Biochemist: The target is a carrier domain-containing protein from Ancylobacter: MLPTHTAVTEWMLQYIASTLELDRSAVALDARFDSYGLDSLEVAVMVGLLEDEFSLEMMEEEKQAVPSIEGIVVALVNGGKVQEG

The starting antibody Fv is: VH: DVQLQESGPSLVKPSQTLSLTCSVTGDSFIYVRRSWIRKFPGNRLEYMGYVSYGEPPLYNPSLKSRISITRDTSKNQYYLDLNSVTTEDTATYYCANMRRGYWGQGTLVTVSA VL: DIVLTQSPATLSVTPGNSVSLSCRASQSVSLFLHWYQQKSHESPRLLIKYAEIRESGIPSRFRGRGRGTRFRLSINSVETEDFGMYFCQQSLEDIRTFGGGTKLEIK

Predicted starting complex, target first:
């Protein structure tokens, strides 16, 4: 069964907020990861953990999506790995 | 330059409340989690908890209902209250931003009759 | 709670020699393991984040390795300024925990 859009979004929100020691409200879904302080290694670690958490494999095209929570989730929906809505 | 500075009494009697202030300069972002950590004699570190702006604070279960961490965003300060202290609460207390590794200089609080 | 066990408790070394410090977690913390140095009367100083990434300004003689439950901090050619306490810390859980520390002292 595919994970939901909401579950993946919430997981990434919680992960980023904990990692940056921020209130979750400070993490905008459409903001670029680097705009609130995630570097490229931190993003790569998060993506690997996301794949493990939801038993999915991101293709290179999906990894090149807009580097934001929304960008990744939309790419996974378009790739048929995450349910819409 | 982000700086954190602890202030408060250096001596507290058993059964009283230990109250400390952390003053932050160089960072006024209200959504940053604000943490307290203490270091016991013998070099054991304990994460005490944090306060947030729009989320409930989170406390180490070892401190249960004895701990309260609060903030005043207008003063860019946050506070530690630890109730019913004993001599085992003698420690150096730090305020910190754990993600960035910014720690205050620490303040030694001795609990003694 | 995730328990971090550091060994050895004390490590005596002659400057110029190399050392390795160990940190073991009671359950996997993935890469969420960080290393701090604390000298007498100073605040902890972040050395290594996410197991292997040196913090800005940290000399290259400090190197972290590890993943999951086993982590090491290596110091090549120890300098006199390196003596002090070293702590590992996990950030997998919001309630962070620290290891008991390794004291690095002059032999």
């Amino acid at each position: 069964m595919l994970p939901t859009h909401t579950a993946v979004t919430e997981w990434m929100l919680q992960y980023i907020a904990s990692t940056l020691e921020l209130d979750r409200s400070a993490v905008a879904l459409d903001a670029r990861f680097d705009s609130y302080g995630l570097d490229s290694l931190e993003v790569a670690v998060m993506v690997g953990l996301l794949e493990d958490e939801f038993s999915l494999e991101m293709m290179e095209e999906e990894k090149q999506a807009v580097p934001s929570i929304e960008g990744i989730v939309v790419a996974l929906v378009n790739g048929g790995k995450v349910q819409e809505g | 330059d982000v700086q954190l500075q602890e202030s408060g009494p250096s001596l507290v009697k058993p059964s009283q409340t230990l109250s400390l202030t952390c003053s932050v300069t160089g960072d006024s972002f209200i959504y940053v989690r604000r943490s307290w950590i203490r270091k016991f004699p013998g070099n054991r570190l304990e994460y005490m908890g944090y306060v947030s702006y729009g989320e409930p604070p989170l406390y180490n279960p070892s401190l249960k209902s004895r701990i309260s961490i609060t903030r005043d965003t207008s003063k860019n300060q946050y506070y530690l209250d630890l109730n019913s202290v004993t001599t085992e609460d003698t420690a150096t207390y730090y305020c910190a931003n754990m993600r960035r590794g910014y720690w205050g200089q620490g303040t030694l609080v001795t609990v003694s009759a | 709670d995730i328990v971090l066990t550091q060994s050895p408790a004390t490590l005596s070394v002659t400057p110029g020699n190399s050392v390795s410090l160990s940190c073991r977690a009671s359950q996997s913390v993935s890469l969420f393991l960080h290393w701090y140095q604390q000298k007498s009367h100073e605040s902890p100083r972040l050395l290594i984040k996410y197991a292997e990434i040196r913090e800005s300004g940290i000399p290259s003689r400090f190197r972290g390795r590890g993943r999951g439950t086993r982590f090491r901090l290596s110091i090549n050619s120890v300098e006199t300024e390196d003596f002090g306490m070293y702590f590992c810390q996990q950030s997998l859980e919001d309630i962070r925990t620290f290891g008991g520390g390794t004291k690095l002292e002059i032999k």

Where does it sit?

Structural biologist: Over the target's E21-L22-D23 loop and neighbouring helices. Heavy CDR-H1 and CDR-H2 hold the loop, heavy R99 pairs with target E42, and light R96 with target E21. Light F32 covers target Y15, V45 and L49. Numbering is sequential along each chain. Every structure and every verdict on binding here is computed, not measured. Each step is compared with the incumbent, the best design so far.

Biochemist: What is the expected effect of heavy Y31N with heavy G54K?

Structural biologist: They are expected to diminish binding. Heavy Y31 lies against target D23 and A26, and both original residues hydrogen-bond to D23 through their backbones. The variant cannot be placed reliably, and either edit could be responsible.

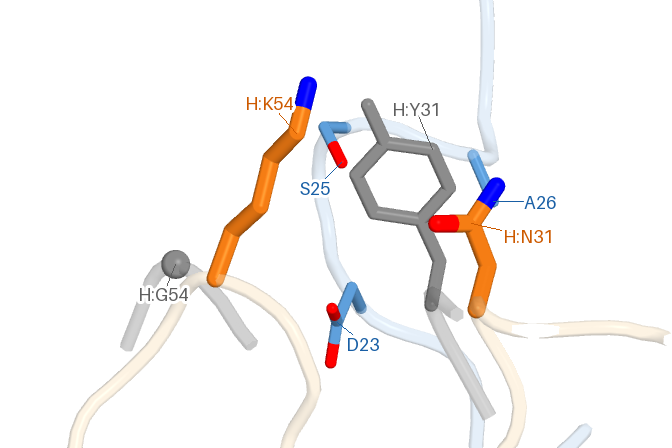
Heavy Y31N and G54K near target D23, S25 and A26, with old side chains gray, new ones orange and target residues blue. The close-ups each come from a single predicted structure, whose polar contacts are dashed; the text counts only contacts that most of the models share.

Biochemist: How would light D94L change the interaction?

Structural biologist: It would weaken it greatly, by prediction. Light D94 hydrogen-bonds to target S18, which leucine's side chain cannot do. No dependable pose emerges, suggesting this spot needs a polar partner.

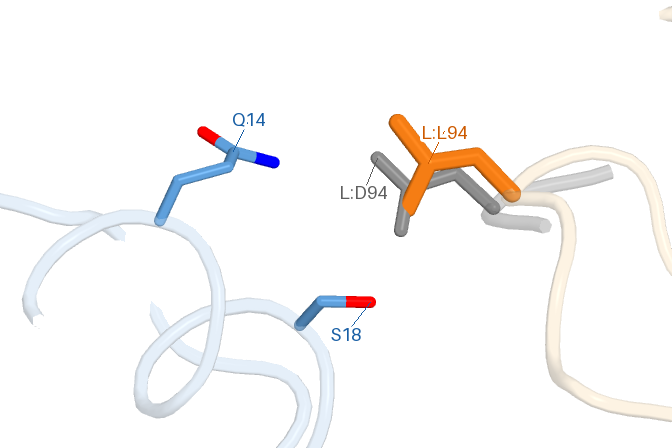
Light D94L, laid onto the earlier pose, near target Q14 and S18.

Biochemist: Say we make heavy V32K and heavy M98S. Gain, loss or no real change?

Structural biologist: No real change is predicted. Heavy position 32 only grazes target E21 and L22, before and after. Heavy S98 hydrogen-bonds to E21 where methionine rested against it, while light Y50 loses its packing against target E42. These may offset each other. The incumbent stays.

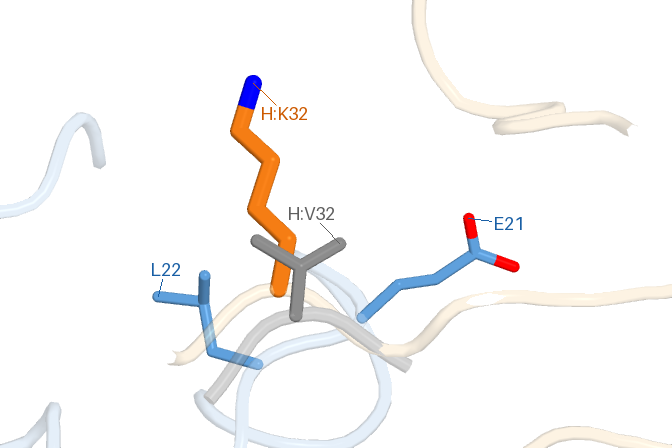
Heavy V32K beside target E21 and L22.

Biochemist: Would heavy R33K with heavy E55L make a stronger or weaker binder?

Structural biologist: Much weaker, as modelled, with no reliable placement. Heavy R33 lies along target E21 and L22, hydrogen-bonding to both their backbones, while heavy E55 touches target D23 and R24. Lysine keeps the charge but lacks arginine's broad hydrogen-bonding head, which may matter.

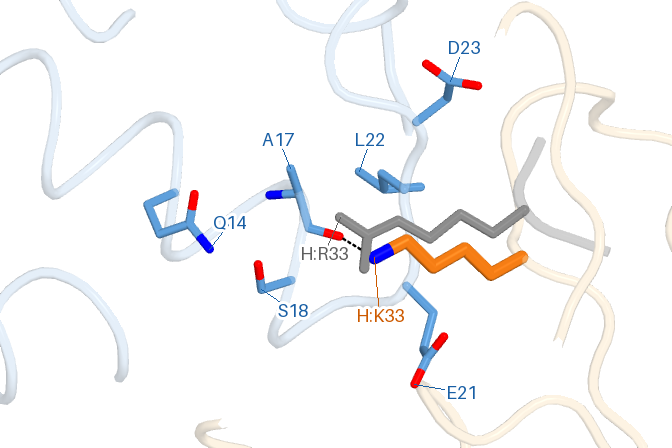
Heavy R33K near target E21, L22 and D23.

Biochemist: Are heavy R33F and heavy E55Y tolerated without loss of affinity?

Structural biologist: No, much of the predicted affinity is lost, and the pose is again uncertain. Aromatic bulk apparently cannot replace this charged pair along the target loop, though the two effects are inseparable.

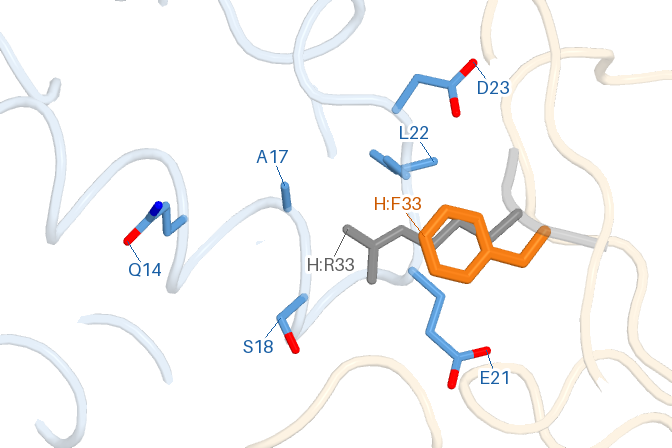
Heavy R33F near target E21, L22 and D23.

Biochemist: Are heavy S52R and light Y50H harmful or helpful?

Structural biologist: Harmful, in the prediction. Heavy S52 hydrogen-bonds to target D23, whereas arginine reaches the backbone of target E21. Light position 50 leaves target E42 for Y15, T19 and L49. The pose shifts and heavy Y31 loses D23, so a loosened hold on the loop may be the cost.

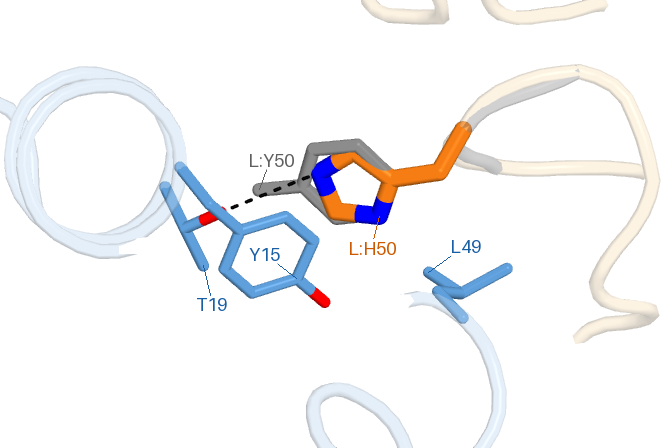
Light Y50H near target Y15, T19 and L49, with the old binder laid onto the new pose.

Biochemist: What should light I53L do to binding?

Structural biologist: It is expected to have essentially no effect. Both side chains rest against target L41, and similarly sized hydrocarbons seem interchangeable there. The starting design remains the incumbent.

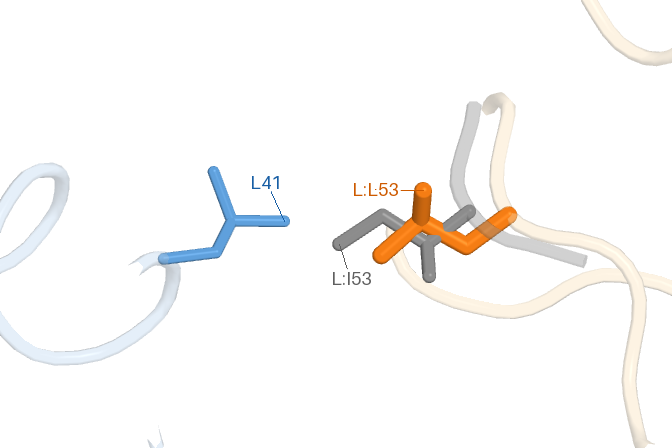
Light I53L beside target L41.

Biochemist: How would heavy R33K with heavy R99D alter the interaction?

Structural biologist: The model has it weakening sharply, without a trustworthy pose. Heavy R99 forms a salt bridge with target E42, hydrogen-bonds to the G37 backbone and lies against L20 and E21. Aspartate would face acids with like charge, but heavy R33 changes too, so the blame is unassigned.

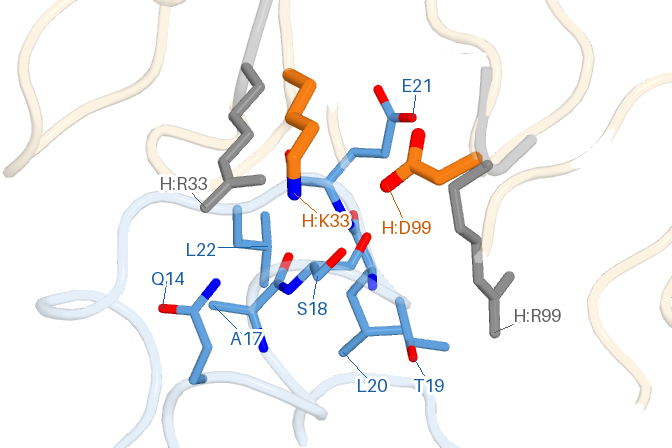
Heavy R33K and R99D, laid onto the earlier pose, near target T19, L20, E21 and L22.

Biochemist: Heavy S35D with heavy E55P: gain, loss or no change?

Structural biologist: A large predicted loss, with no settled placement. Heavy S35 sits at the fringe of target E21, where another acid may be repelled. Proline also removes the backbone NH with which heavy position 55 could bond to target D23.

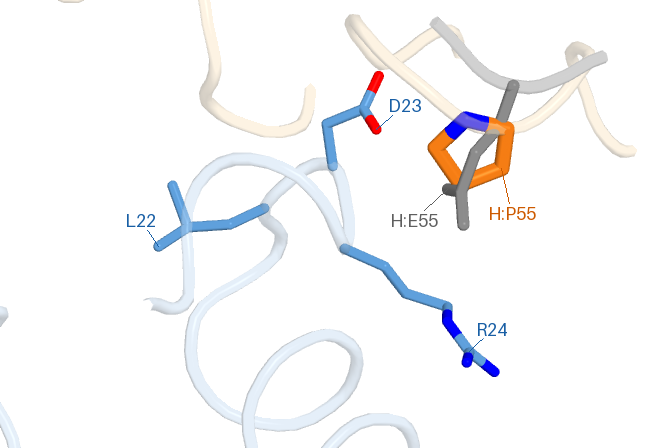
Heavy E55P, laid onto the earlier pose, near target L22, D23 and R24.

Biochemist: Stronger or weaker with light R96Y?

Structural biologist: Stronger, by prediction, and it becomes the incumbent. Arginine pairs with target E21 and bonds to the S18 backbone, while tyrosine only brushes S18. However, the pose shifts, and the backbones of heavy M98 and R99 now bond to E21, although other contacts disappear. The gain may come from this reseating; the local contacts don't explain it.

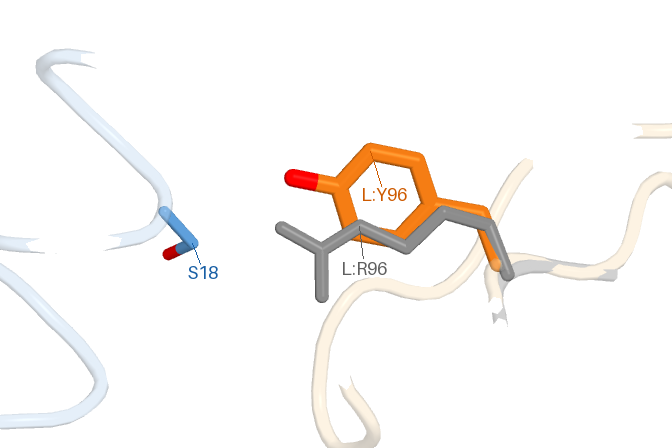
Light R96Y near target S18, with the old binder laid onto the new pose.

Biochemist: Is heavy N97D tolerated?

Structural biologist: No, computed affinity falls steeply. Asparagine hardly meets target E21, but aspartate presses a negative charge against it. Light Y96 gains a hydrogen bond to E21, yet heavy M98 loses its own, and light D94 loses one to target Q14. Repulsion is the likely cause.

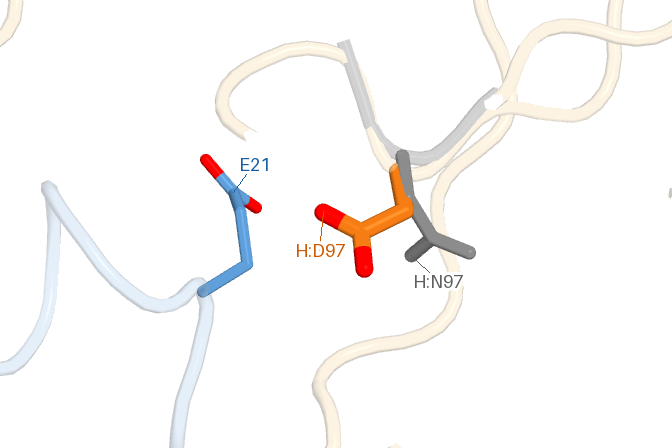
Heavy N97D beside target E21.

Biochemist: Do light Y50S and light L92V harm or help?

Structural biologist: They are predicted to harm. In the incumbent's pose, light Y50 covers target Y15 and L49 and hydrogen-bonds to S18 and T19, while light L92 skims target Q14. Neither replacement keeps a lasting contact, and light I53 loses target L49. Serine is probably too short, though the edits aren't separated.

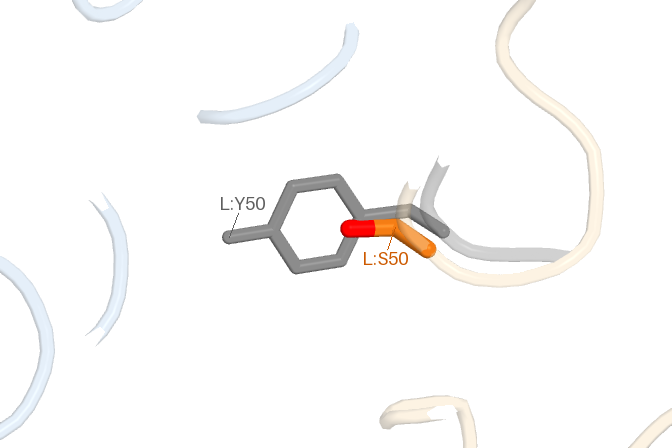
Light Y50S, with the old binder laid onto the new pose and no target residue close enough to draw.

Biochemist: What do you expect from heavy G54H with heavy E55D?

Structural biologist: They are expected to enhance binding, and both enter the incumbent. Heavy H54 keeps the backbone bond to target D23 and adds a hydrogen bond to S25. Heavy D55 remains near D23's like charge, but bonds to it through its backbone and lies against target R24. The pose shifts, and heavy Y53 regains D23. A snugger fit around the loop may explain the pair's gain.

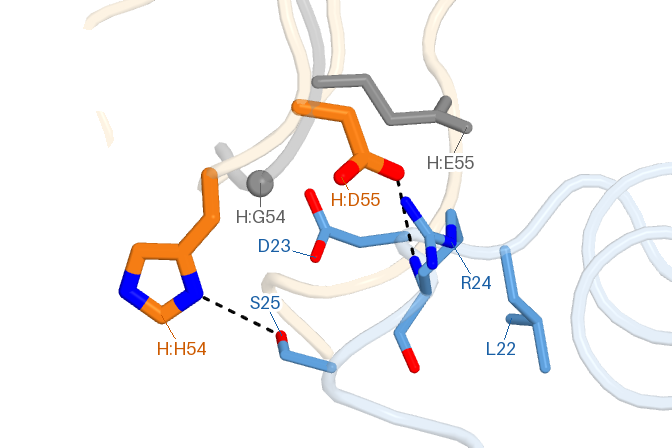
Heavy G54H and E55D near target D23, R24 and S25, with the old binder laid onto the new pose.

Biochemist: How would light Y96F change things?

Structural biologist: It likely wouldn't change predicted binding. Light Y96 now touches and hydrogen-bonds to target E21. Phenylalanine keeps only the packing, and heavy M98 loses its backbone bond to E21. The hydroxyl seems dispensable, but the incumbent keeps tyrosine.

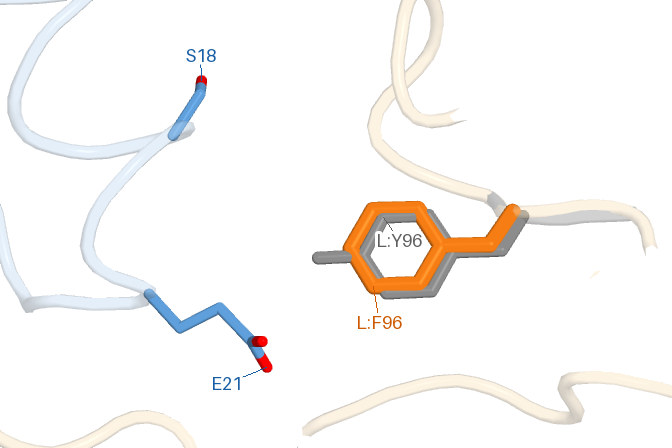
Light Y96F near target S18 and E21.

Biochemist: Say we make heavy R33S and heavy D55S. Gain or loss?

Structural biologist: A large loss in the model, with no credible pose. Serine probably cannot span target E21 and L22 as heavy R33 does, and heavy position 55 gives up its acid beside target R24. Either could matter.

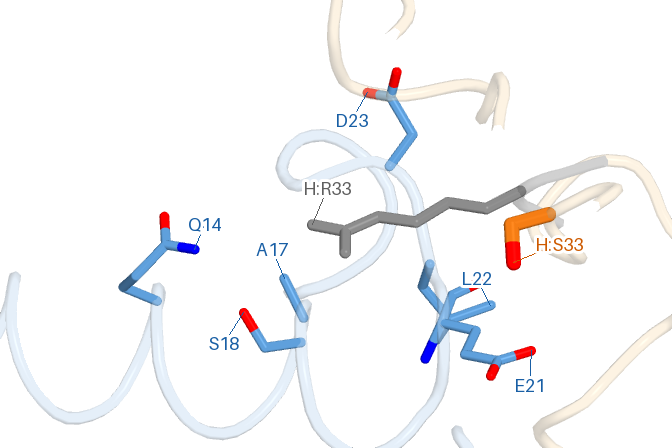
Heavy R33S, laid onto the earlier pose, near target E21, L22 and D23.

Biochemist: Would heavy V32P be stronger or weaker?

Structural biologist: Far weaker, as computed, and its placement is uncertain. Valine only grazes target E21 and L22, and lysine was accommodated here earlier. Proline probably distorts the backbone between heavy Y31 and R33, which both bond to the target's main chain.

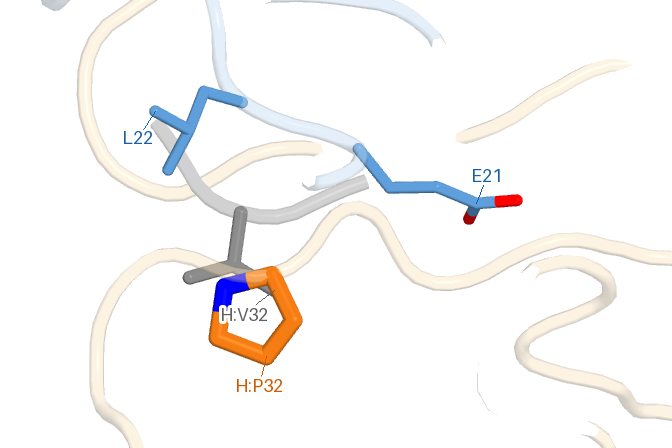
Heavy V32P beside target E21 and L22.

Biochemist: Are heavy F29Y and light Y96K tolerated?

Structural biologist: Yes, predicted affinity even improves, and both join the incumbent. Heavy position 29 still rests on target L22, while light K96 restores a salt bridge with target E21. Heavy M98 and R99 lose their backbone bonds to E21, but R99 gains the target T19 backbone and heavy Y31 reaches target S25. Charge pairing may help, though arginine offered it too, and neither edit is isolated.

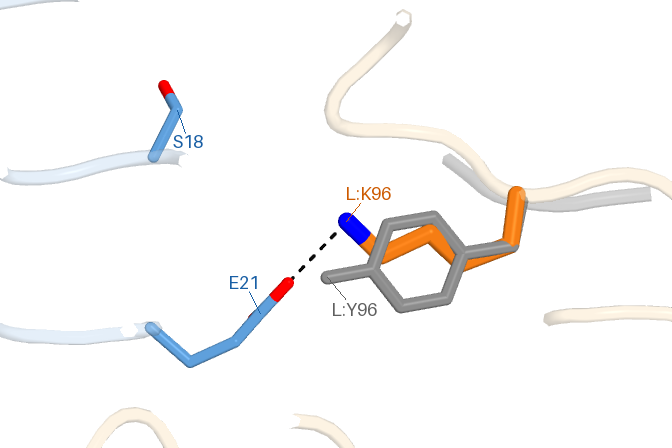
Light Y96K near target S18 and E21.

Biochemist: Are heavy Y31T and light L31Y harmful or helpful?

Structural biologist: Very harmful, by prediction. Threonine keeps the backbone bond to target D23 and the contact with A26, but no longer covers D23 or S25. Light position 31, formerly just brushing target V45, reaches L49 and hydrogen-bonds to D52. The pose shifts and heavy R100 pairs with target D39 and E42, while heavy Y29 and R33 lose their packing against target L22. The new contacts apparently cannot replace that hold on the loop.

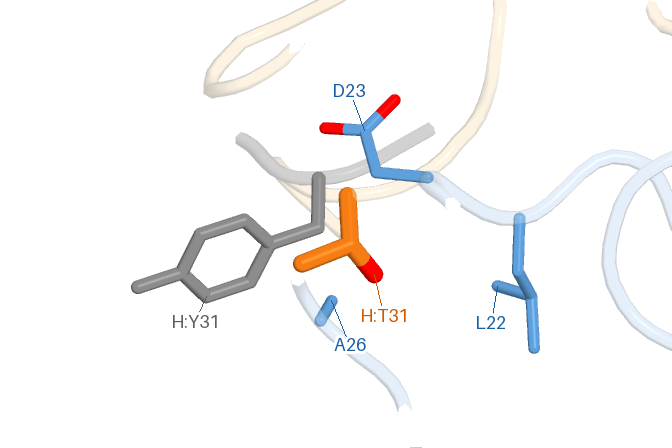
Heavy Y31T near target L22, D23 and A26, with the old binder laid onto the new pose.

Biochemist: Which design is best overall?

Structural biologist: The one carrying heavy F29Y, G54H and E55D with light R96K. It is predicted to bind far better than the start, with a confidently modelled interface: VH: DVQLQESGPSLVKPSQTLSLTCSVTGDSYIYVRRSWIRKFPGNRLEYMGYVSYHDPPLYNPSLKSRISITRDTSKNQYYLDLNSVTTEDTATYYCANMRRGYWGQGTLVTVSA VL: DIVLTQSPATLSVTPGNSVSLSCRASQSVSLFLHWYQQKSHESPRLLIKYAEIRESGIPSRFRGRGRGTRFRLSINSVETEDFGMYFCQQSLEDIKTFGGGTKLEIK

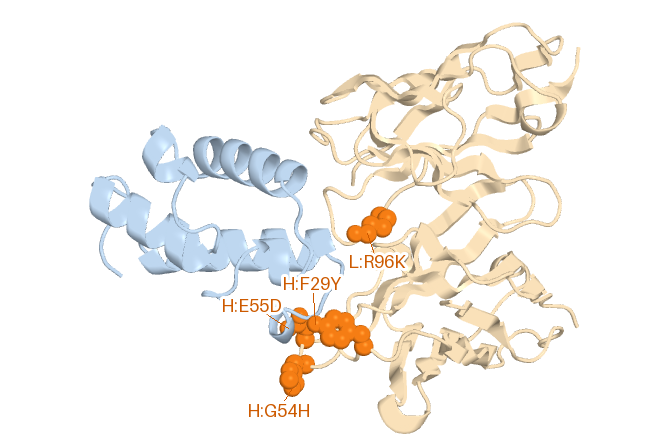
The final complex, with the target pale blue, the binder pale orange and side chains that differ from the start as orange spheres.

Biochemist: So what does this target want?

Structural biologist: The predictions favor a close hold on its E21-L22-D23 loop. That means aromatics at heavy 29 and 31, arginine at heavy 33, and heavy 52 to 55 cradling D23 with serine, tyrosine, histidine and aspartate. Heavy R33 was only ever replaced alongside other edits, but every such variant fared far worse.

Around the loop, they favor heavy R99 facing target E42, light D94 bonding to target Q14 and S18, aromatic light F32 and Y50 against the helices, and an aliphatic residue at light 53. Light 96 accepts aromatics, although the best design has lysine there.

They disfavor new acids near target E21, proline at heavy 32, leucine at light 94 and, less certainly, smaller side chains at heavy 31 or light 50. Extra contacts elsewhere look unprofitable when they cost the hold on the loop.